Side-chain changes in a nanobody against a Bacillus helix-turn-helix protein

The target was a helix-turn-helix domain-containing protein from Bacillus.

Target sequence: MSKRDEASLLQWISTIKRDHTIFIPTIHEECGLQTIGTPLDLYEYTKVDGFKPDYIHLYMVISKMYNEKYGCSVGKLDEIADKSGKSLRSIQRDIIVLEKVGLIHYTKSVDNKNYYICITPKSADQVRTMKDILI

Starting nanobody sequence: DVQLVESGGGLVQPGGSLRLSCAASGDLLEYYILGWYRQAPGKQRELVATITLLGTTRYADSVKGRFTISRDNAKNTVYLQMNSLRPEDTAVYYCNADPLSDSADDPEYWGQGTLVTVSS

Modelled complex:
């Protein structure tokens, strides 16, 4: 990726971070187990008609792909599908749902990698205003 | 398969405006990031702007603030509004449909291009 292309991508990332609070997961180690905290408000999204619990899993898979060089999640779609245990076509569809409810923004760069920014979940009150956004 | 047909290119004076259109047709268009690229003679093709299904945009630094990408999902049409045009914007402009997947089963699609010439 050229310096001009990287600058364009970093500008996009900066724009999204200016307008939104992003979620960056922290891995904790307790009793020989690695754990990762899931934002509790993420579970309120199951009250949106058509929102499936496996979209929460997908959000967490994407969030764990965070790359400090870019300040966002980076990866190919097949990697996400593999980590999620779902087909490539299913993951493509699920990513659109996550964008529709405002949980991610994404772009693709000239290096053919997908770039994702995971947005901090809205409050339960705000999620209730989105009940029909998927139907 | 996806088909892309550009229109709206032409000759314009510096400081002028043009609006490019790209009519997209085909299956599974929702899985594609749509965009505009350009290629000037003797130069490599470069990104101009991209837009997701839900309207998230990204621009090349050289056009930000002057160009606006938009899409009409009901018409499956992507637009590039080009304002404050400069001679260095002279190029063939290509519409692009870029899949989220790099699978050989999900190819990238290109239009045939529309020429924009910015000259007095």
């Amino acid at each position: 990726m050229s310096k001009r292309d990287e600058a364009s991508l970093l500008q996009w990332i900066s724009t999204i971070k200016r307008d939104h609070t992003i979620f960056i997961p922290t891995i904790h180690e307790e009793c020989g187990l690695q754990t990762i905290g899931t934002p509790l408000d993420l579970y309120e999204y199951t009250k949106v008609d058509g929102f499936k619990p496996d979209y929460i899993h997908l959000y967490m898979v994407i969030s764990k792909m965070y790359n400090e060089k870019y300040g966002c999640s980076v990866g190919k779609l097949d990697e996400i599908a593999d980590k999620s245990g779902k087909s490539l076509r299913s993951i493509q569809r699920d990513i659109i749902v996550l964008e529709k409810v405002g949980l991610i923004h994404y772009t693709k760069s000239v290096d053919n990698k997908n770039y994702y920014i995971c947005i901090t979940p809205k409050s339960a009150d705000q999620v209730r205003t989105m009940k029909d956004i998927l139907i | 398969d996806v088909q892309l047909v550009e229109s709206g290119g032409g000759l314009v004076q510096p400081g002028g405006s043009l609006r490019l259109s790209c009519a997209a047709s085909g299956d599974l268009l929702e899985y594609y990031i749509l965009g505009w690229y350009r290629q000037a003679p003797g130069k490599q093709r470069e990104l101009v702007a991209t837009i997701t299904l839900l309207g998230t945009t990204r621009y090349a630094d050289s056009v930000k603030g002057r160009f606006t990408i938009s899409r009409d999902n009901a018409k499956n049409t992507v637009y590039l509004q080009m304002n404050s045009l400069r001679p260095e914007d002279t190029a063939v402009y290509y519409c692009n449909a870029d899949p989220l997947s790099d699978s050989a089963d999900d190819p990238e699609y290109w239009g045939q291009g529309t020429l924009v010439t910015v000259s007095s």

All structures and outcomes here were computed rather than measured, with binding predicted from how a model scored the interface.

1. The first mutant carried L100→V in the nanobody's CDR3 (numbered sequentially along the chain). The starting design, which served as the reference, had no reliable placement on the target, so the leucine's partners were unknown. The mutant was inferior by the score and was dropped. It could not be placed either, leaving no contacts to explain the difference.

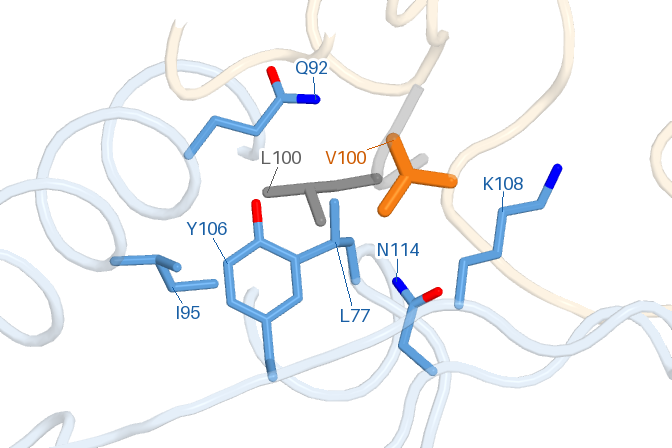
L100→V is shown with the old side chain in gray, the new one in orange, and target residues including Q92, I95 and Y106 in blue. Throughout, dashed lines are the polar contacts of just the one model drawn; a bond that most other predictions lack is treated as absent in the text.

2. R58→S in CDR2 was paired with S103→N in CDR3, neither original residue having known contacts. This mutant was expected to be a weaker binder, so the start remained the reference. Its position on the target was still uncertain, and the effects of the two changes could not be separated.

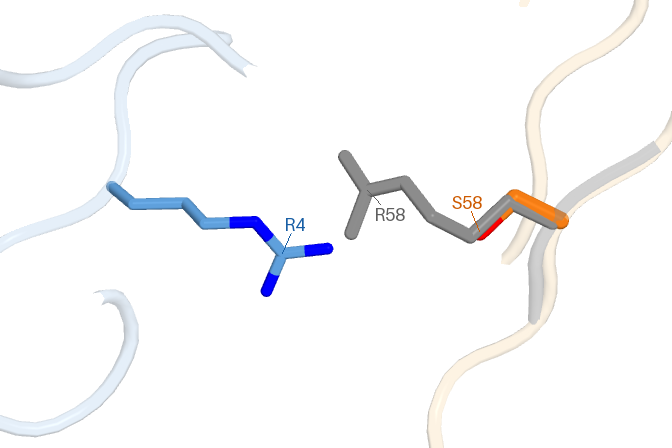
R58→S is shown with target residue R4.

3. L28→G in CDR1 came together with D102→N in CDR3, again at positions with no assignable partners. The pair was superior by the score and became the reference. The nanobody now had a credible placement, in which G28 made no consistent contact and N102 lightly brushed target K76 and N112. Removing a negative charge or loosening CDR1 might have helped, but this mutant alone could not say which.

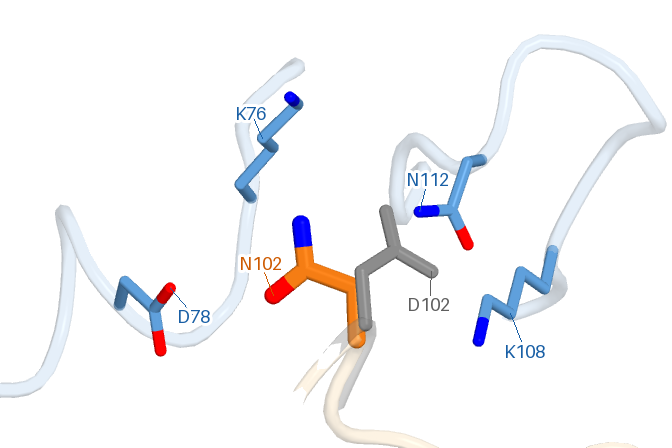
D102→N is shown with target K76, D78, K108 and N112.

4. D106→H replaced a CDR3 aspartate that formed a salt bridge with target R89. By the score, the mutant was far inferior to the reference. The model could no longer dock it reliably. Histidine is bulkier and carries no negative charge, so it probably made a poor partner for the arginine.

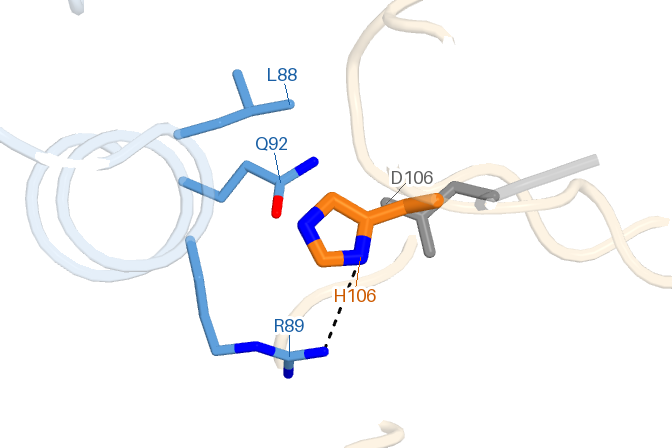
D106→H is shown with target L88, R89 and Q92.

5. T57→R altered a CDR2 threonine that only grazed target W12. The score was essentially unchanged, and the reference kept its threonine. Arginine grazed the same tryptophan, which suggested that this side chain had room around it and contributed little to the interface.

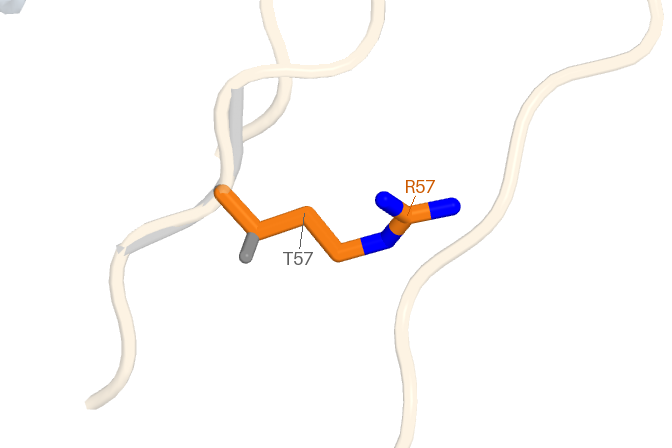
T57→R is shown, with no target residue near enough to draw.

6. Y59→I in CDR2 was combined with L100→G in CDR3. The backbone of Y59 had hydrogen-bonded to target S8, while L100 lay against target Q92, I95 and Y106 and made a backbone hydrogen bond to target N114. The result was expected to be a much weaker binder and was discarded. No dependable complex emerged. Stripping away the leucine's hydrophobic packing seemed the likelier cause, although the pairing left that open.

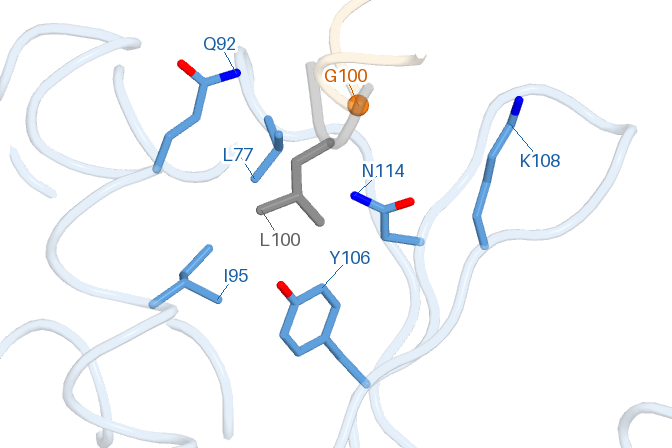
L100→G is shown among target residues including L77, Q92, I95 and Y106.

7. D106→N exchanged the aspartate paired with target R89 for its neutral amide. It proved inferior by the score, and the reference stood. N106 only skimmed target Q92, and the interface shifted: nanobody Y37 and T50 came to rest on target K108, and nanobody D98 hydrogen-bonded to the backbone of target S109. Meanwhile nanobody E30 lost its contact with target I96, and nanobody T56 lost those with target W12 and H105. Since asparagine is nearly the same shape as aspartate, the missing charge was the probable cause.

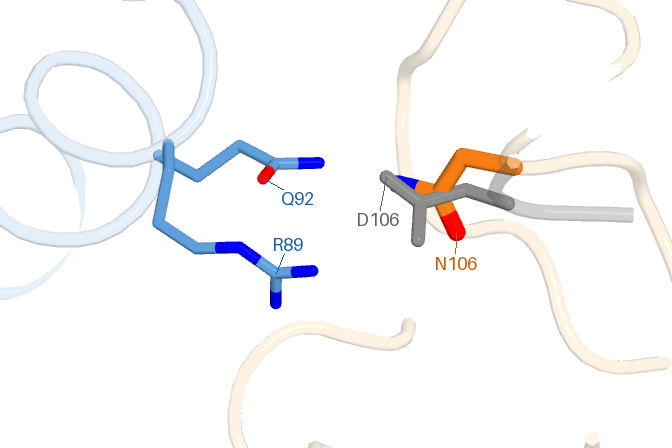
D106→N is shown with target R89 and Q92.

8. N102→D restored the starting residue where asparagine made light contact with target K76 and N112. The reversion was far inferior by the score, so N102 stayed. The binding mode became uncertain again, showing that G28 without N102 was not enough. Such faint contacts did not explain so large an effect, though a carboxylate might have been repelled by the nearby target D78.

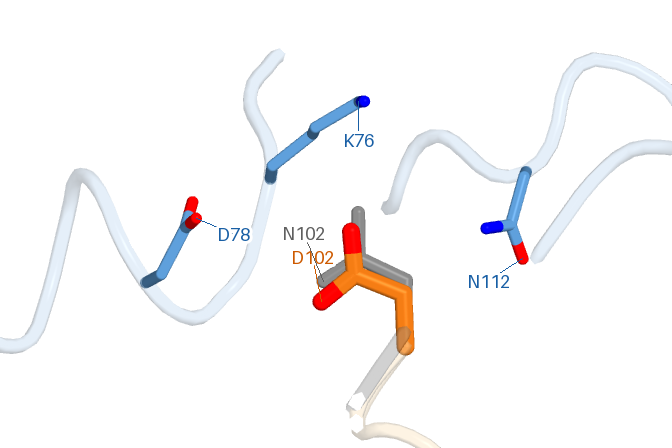
N102→D is shown with target K76, D78 and N112.

9. I33→T in CDR1 was made alongside S101→A in CDR3. I33 had rested on the target strand at Y106, T107 and K108, and the backbone of S101 had hydrogen-bonded to that same K108. A much weaker binder was predicted, and neither change was kept. The mutant had no trustworthy placement. Alanine can still make a backbone bond, so suspicion fell more on the smaller, more polar residue at 33, but neither change was tested alone.

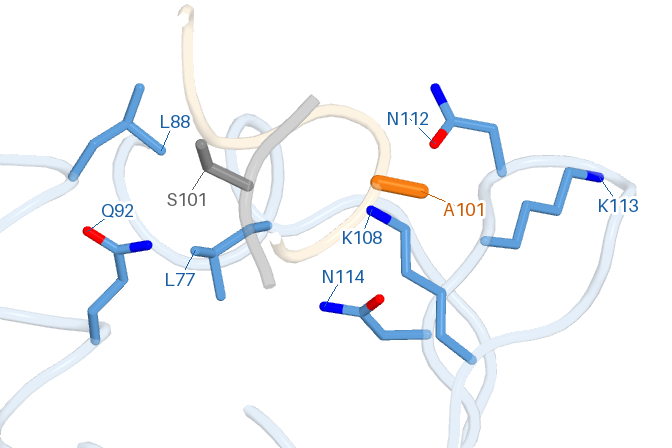
S101→A is shown with target residues including K108, N112, K113 and N114.

10. R58→W changed a well-connected CDR2 residue. The arginine had hydrogen-bonded to target S8, T107 and the backbone of K108, while leaning against target W12 and T107. Tryptophan was far inferior by the score and was rejected. No contacts could be assigned to it with confidence. A rigid ring presumably could not reproduce the reach and multiple hydrogen-bond donors of arginine.

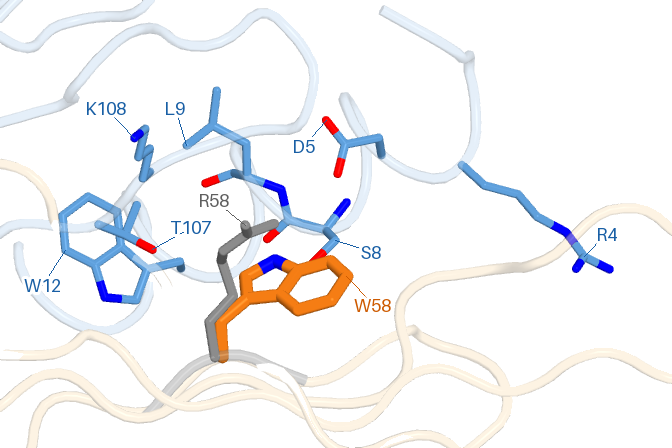
R58→W is shown with target residues including S8, W12, T107 and K108.

11. D106→E lengthened the acidic partner of target R89 by one methylene. The mutant scored about level with the reference, which retained D106. Glutamate hydrogen-bonded to target Q92 in place of the salt bridge. Taken with histidine and asparagine, this suggested that a negative charge in the area mattered more than one exact pairing.

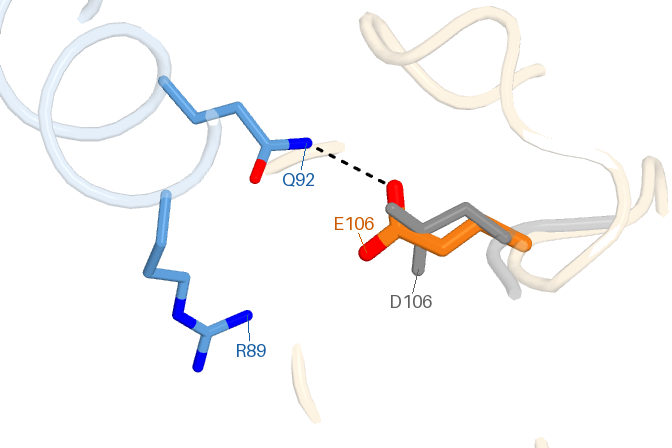
D106→E is shown with target R89 and Q92.

12. T57→P returned to the threonine at the edge of target W12. This mutant was expected to be a far weaker binder and was set aside. The model found no convincing way to dock it. Because arginine had been tolerated here, the trouble probably lay in the main chain, where proline removes the amide hydrogen and restricts the conformation.

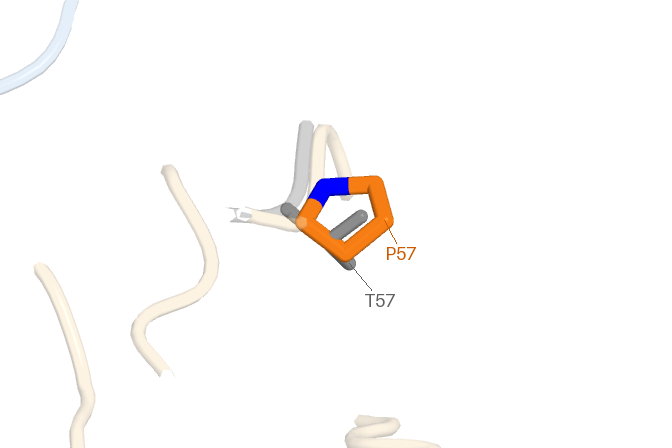
T57→P is shown, with no target residue within drawing distance.

13. R58→N put a short amide in place of the arginine that bridged the target's helix at S8 and W12 and its strand at T107 and K108. By the score it was far inferior, and R58 remained. Its placement was again unreliable. With both a large aromatic and a small polar replacement faring badly, the site appeared to need arginine's combination of length, charge and hydrogen bonding.

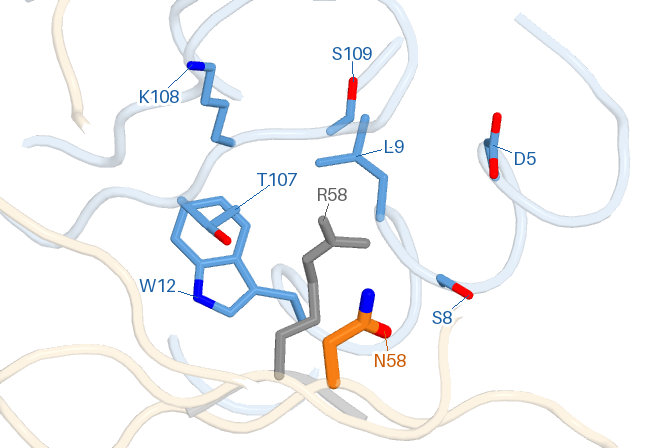
R58→N is shown with target residues including S8, L9, W12 and T107.

14. L54→A shortened a CDR2 leucine that sat against target E99 and K100. The mutant was far superior by the score and became the reference. Alanine kept both contacts, while nanobody T52 gained packing against target E99 and the backbone of nanobody T57 gained a hydrogen bond to target W12. The smaller side chain probably let CDR2 settle more closely against the target.

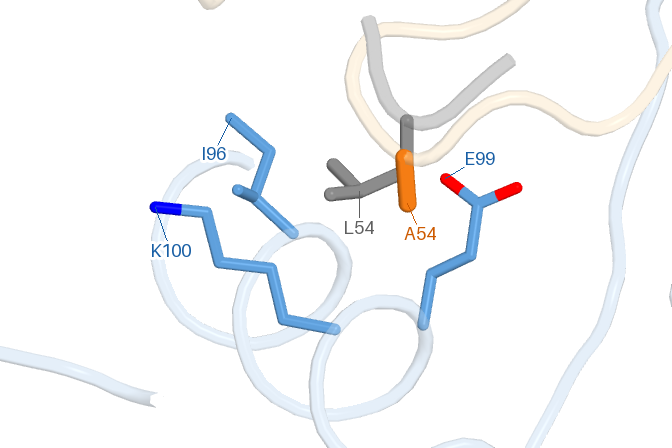
L54→A is shown with target I96, E99 and K100.

15. Y59→I was now tried alone, at the tyrosine whose backbone bonded to target S8. Predicted binding hardly moved, and the change was not carried forward. I59 made only glancing contact with target S8 and Q11, and nanobody K64 came near the similarly charged target R18. This pointed to L100→G as the main problem in mutant 6, although the reference had since acquired A54.

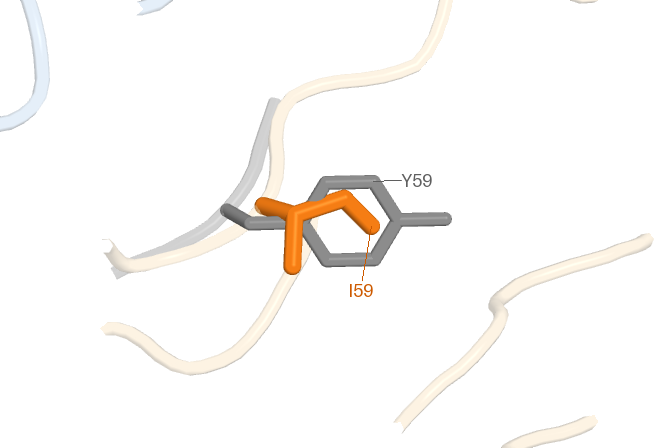
Y59→I is shown, with no target residue close enough to include.

16. L53→Y placed an aromatic ring where a CDR2 leucine had only just reached target I96, E99 and K100. The mutant was expected to be a stronger binder and took over as the reference. Y53 packed against target I96 and K100. In CDR3, L100 gained packing with target I95, and N102 gained a hydrogen bond to the backbone of target L77 and another from its own backbone to target N112. The larger ring likely covered helix surface that leucine had left open.

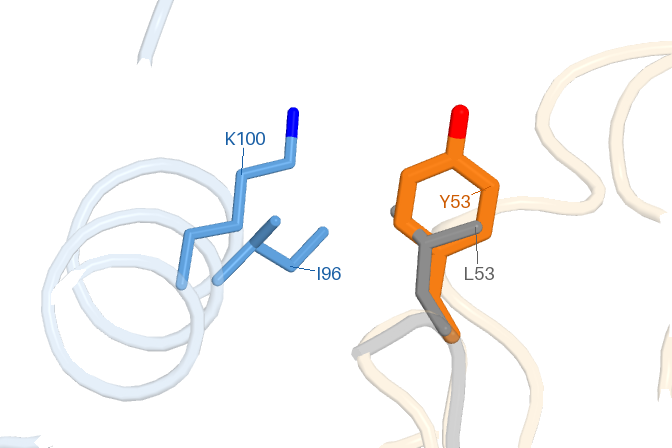
L53→Y is shown with target I96 and K100.

The best design overall was mutant 16, which carried L28→G, L53→Y, L54→A and D102→N. It was far superior to the start by the score, and its interface was predicted with confidence.

Final nanobody sequence: DVQLVESGGGLVQPGGSLRLSCAASGDGLEYYILGWYRQAPGKQRELVATITYAGTTRYADSVKGRFTISRDNAKNTVYLQMNSLRPEDTAVYYCNADPLSNSADDPEYWGQGTLVTVSS

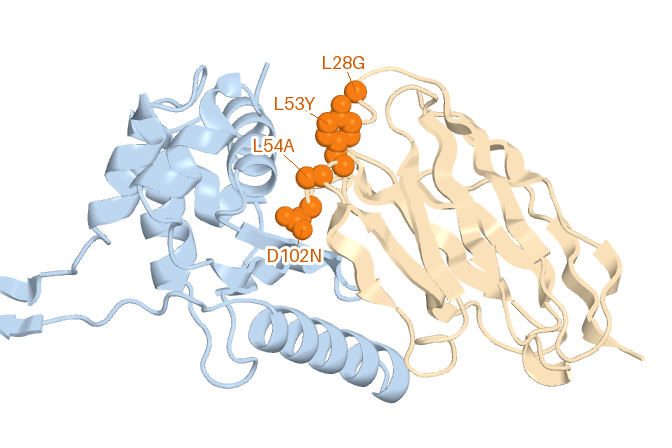
The whole final complex is shown with the target in pale blue, the nanobody in pale orange, and the side chains that differ from the start as orange spheres.

Against this target, the predictions favored a CDR2 sized to fit the helix bearing target I96, E99 and K100: an aromatic ring at nanobody position 53 and a small residue at 54, with T52 and T56 hydrogen-bonding to target E99. They also favored arginine at 58, reaching between target W12 and the strand around T107.

In CDR3, the preferred side chains were a full-sized leucine at 100 against target L77, Q92, I95 and Y106, a neutral amide at 102, and an acid at 106, even though D106 was not among the final contacts. Target K108 was a hub, met by nanobody I33, a salt bridge from D98, and the backbones of P99 and S101. Nanobody E30 and Y31 covered target I96, and framework residues E46, D61 and K64 added polar contacts with target R4, Q11 and T15, but none of these supporting positions was tested individually.

The predictions disfavored replacing R58, shrinking L100, putting aspartate at 102, removing the charge at 106, introducing proline at 57, and combining I33→T with S101→A. Arginine at 57 and isoleucine at 59 were tolerated but brought no predicted gain.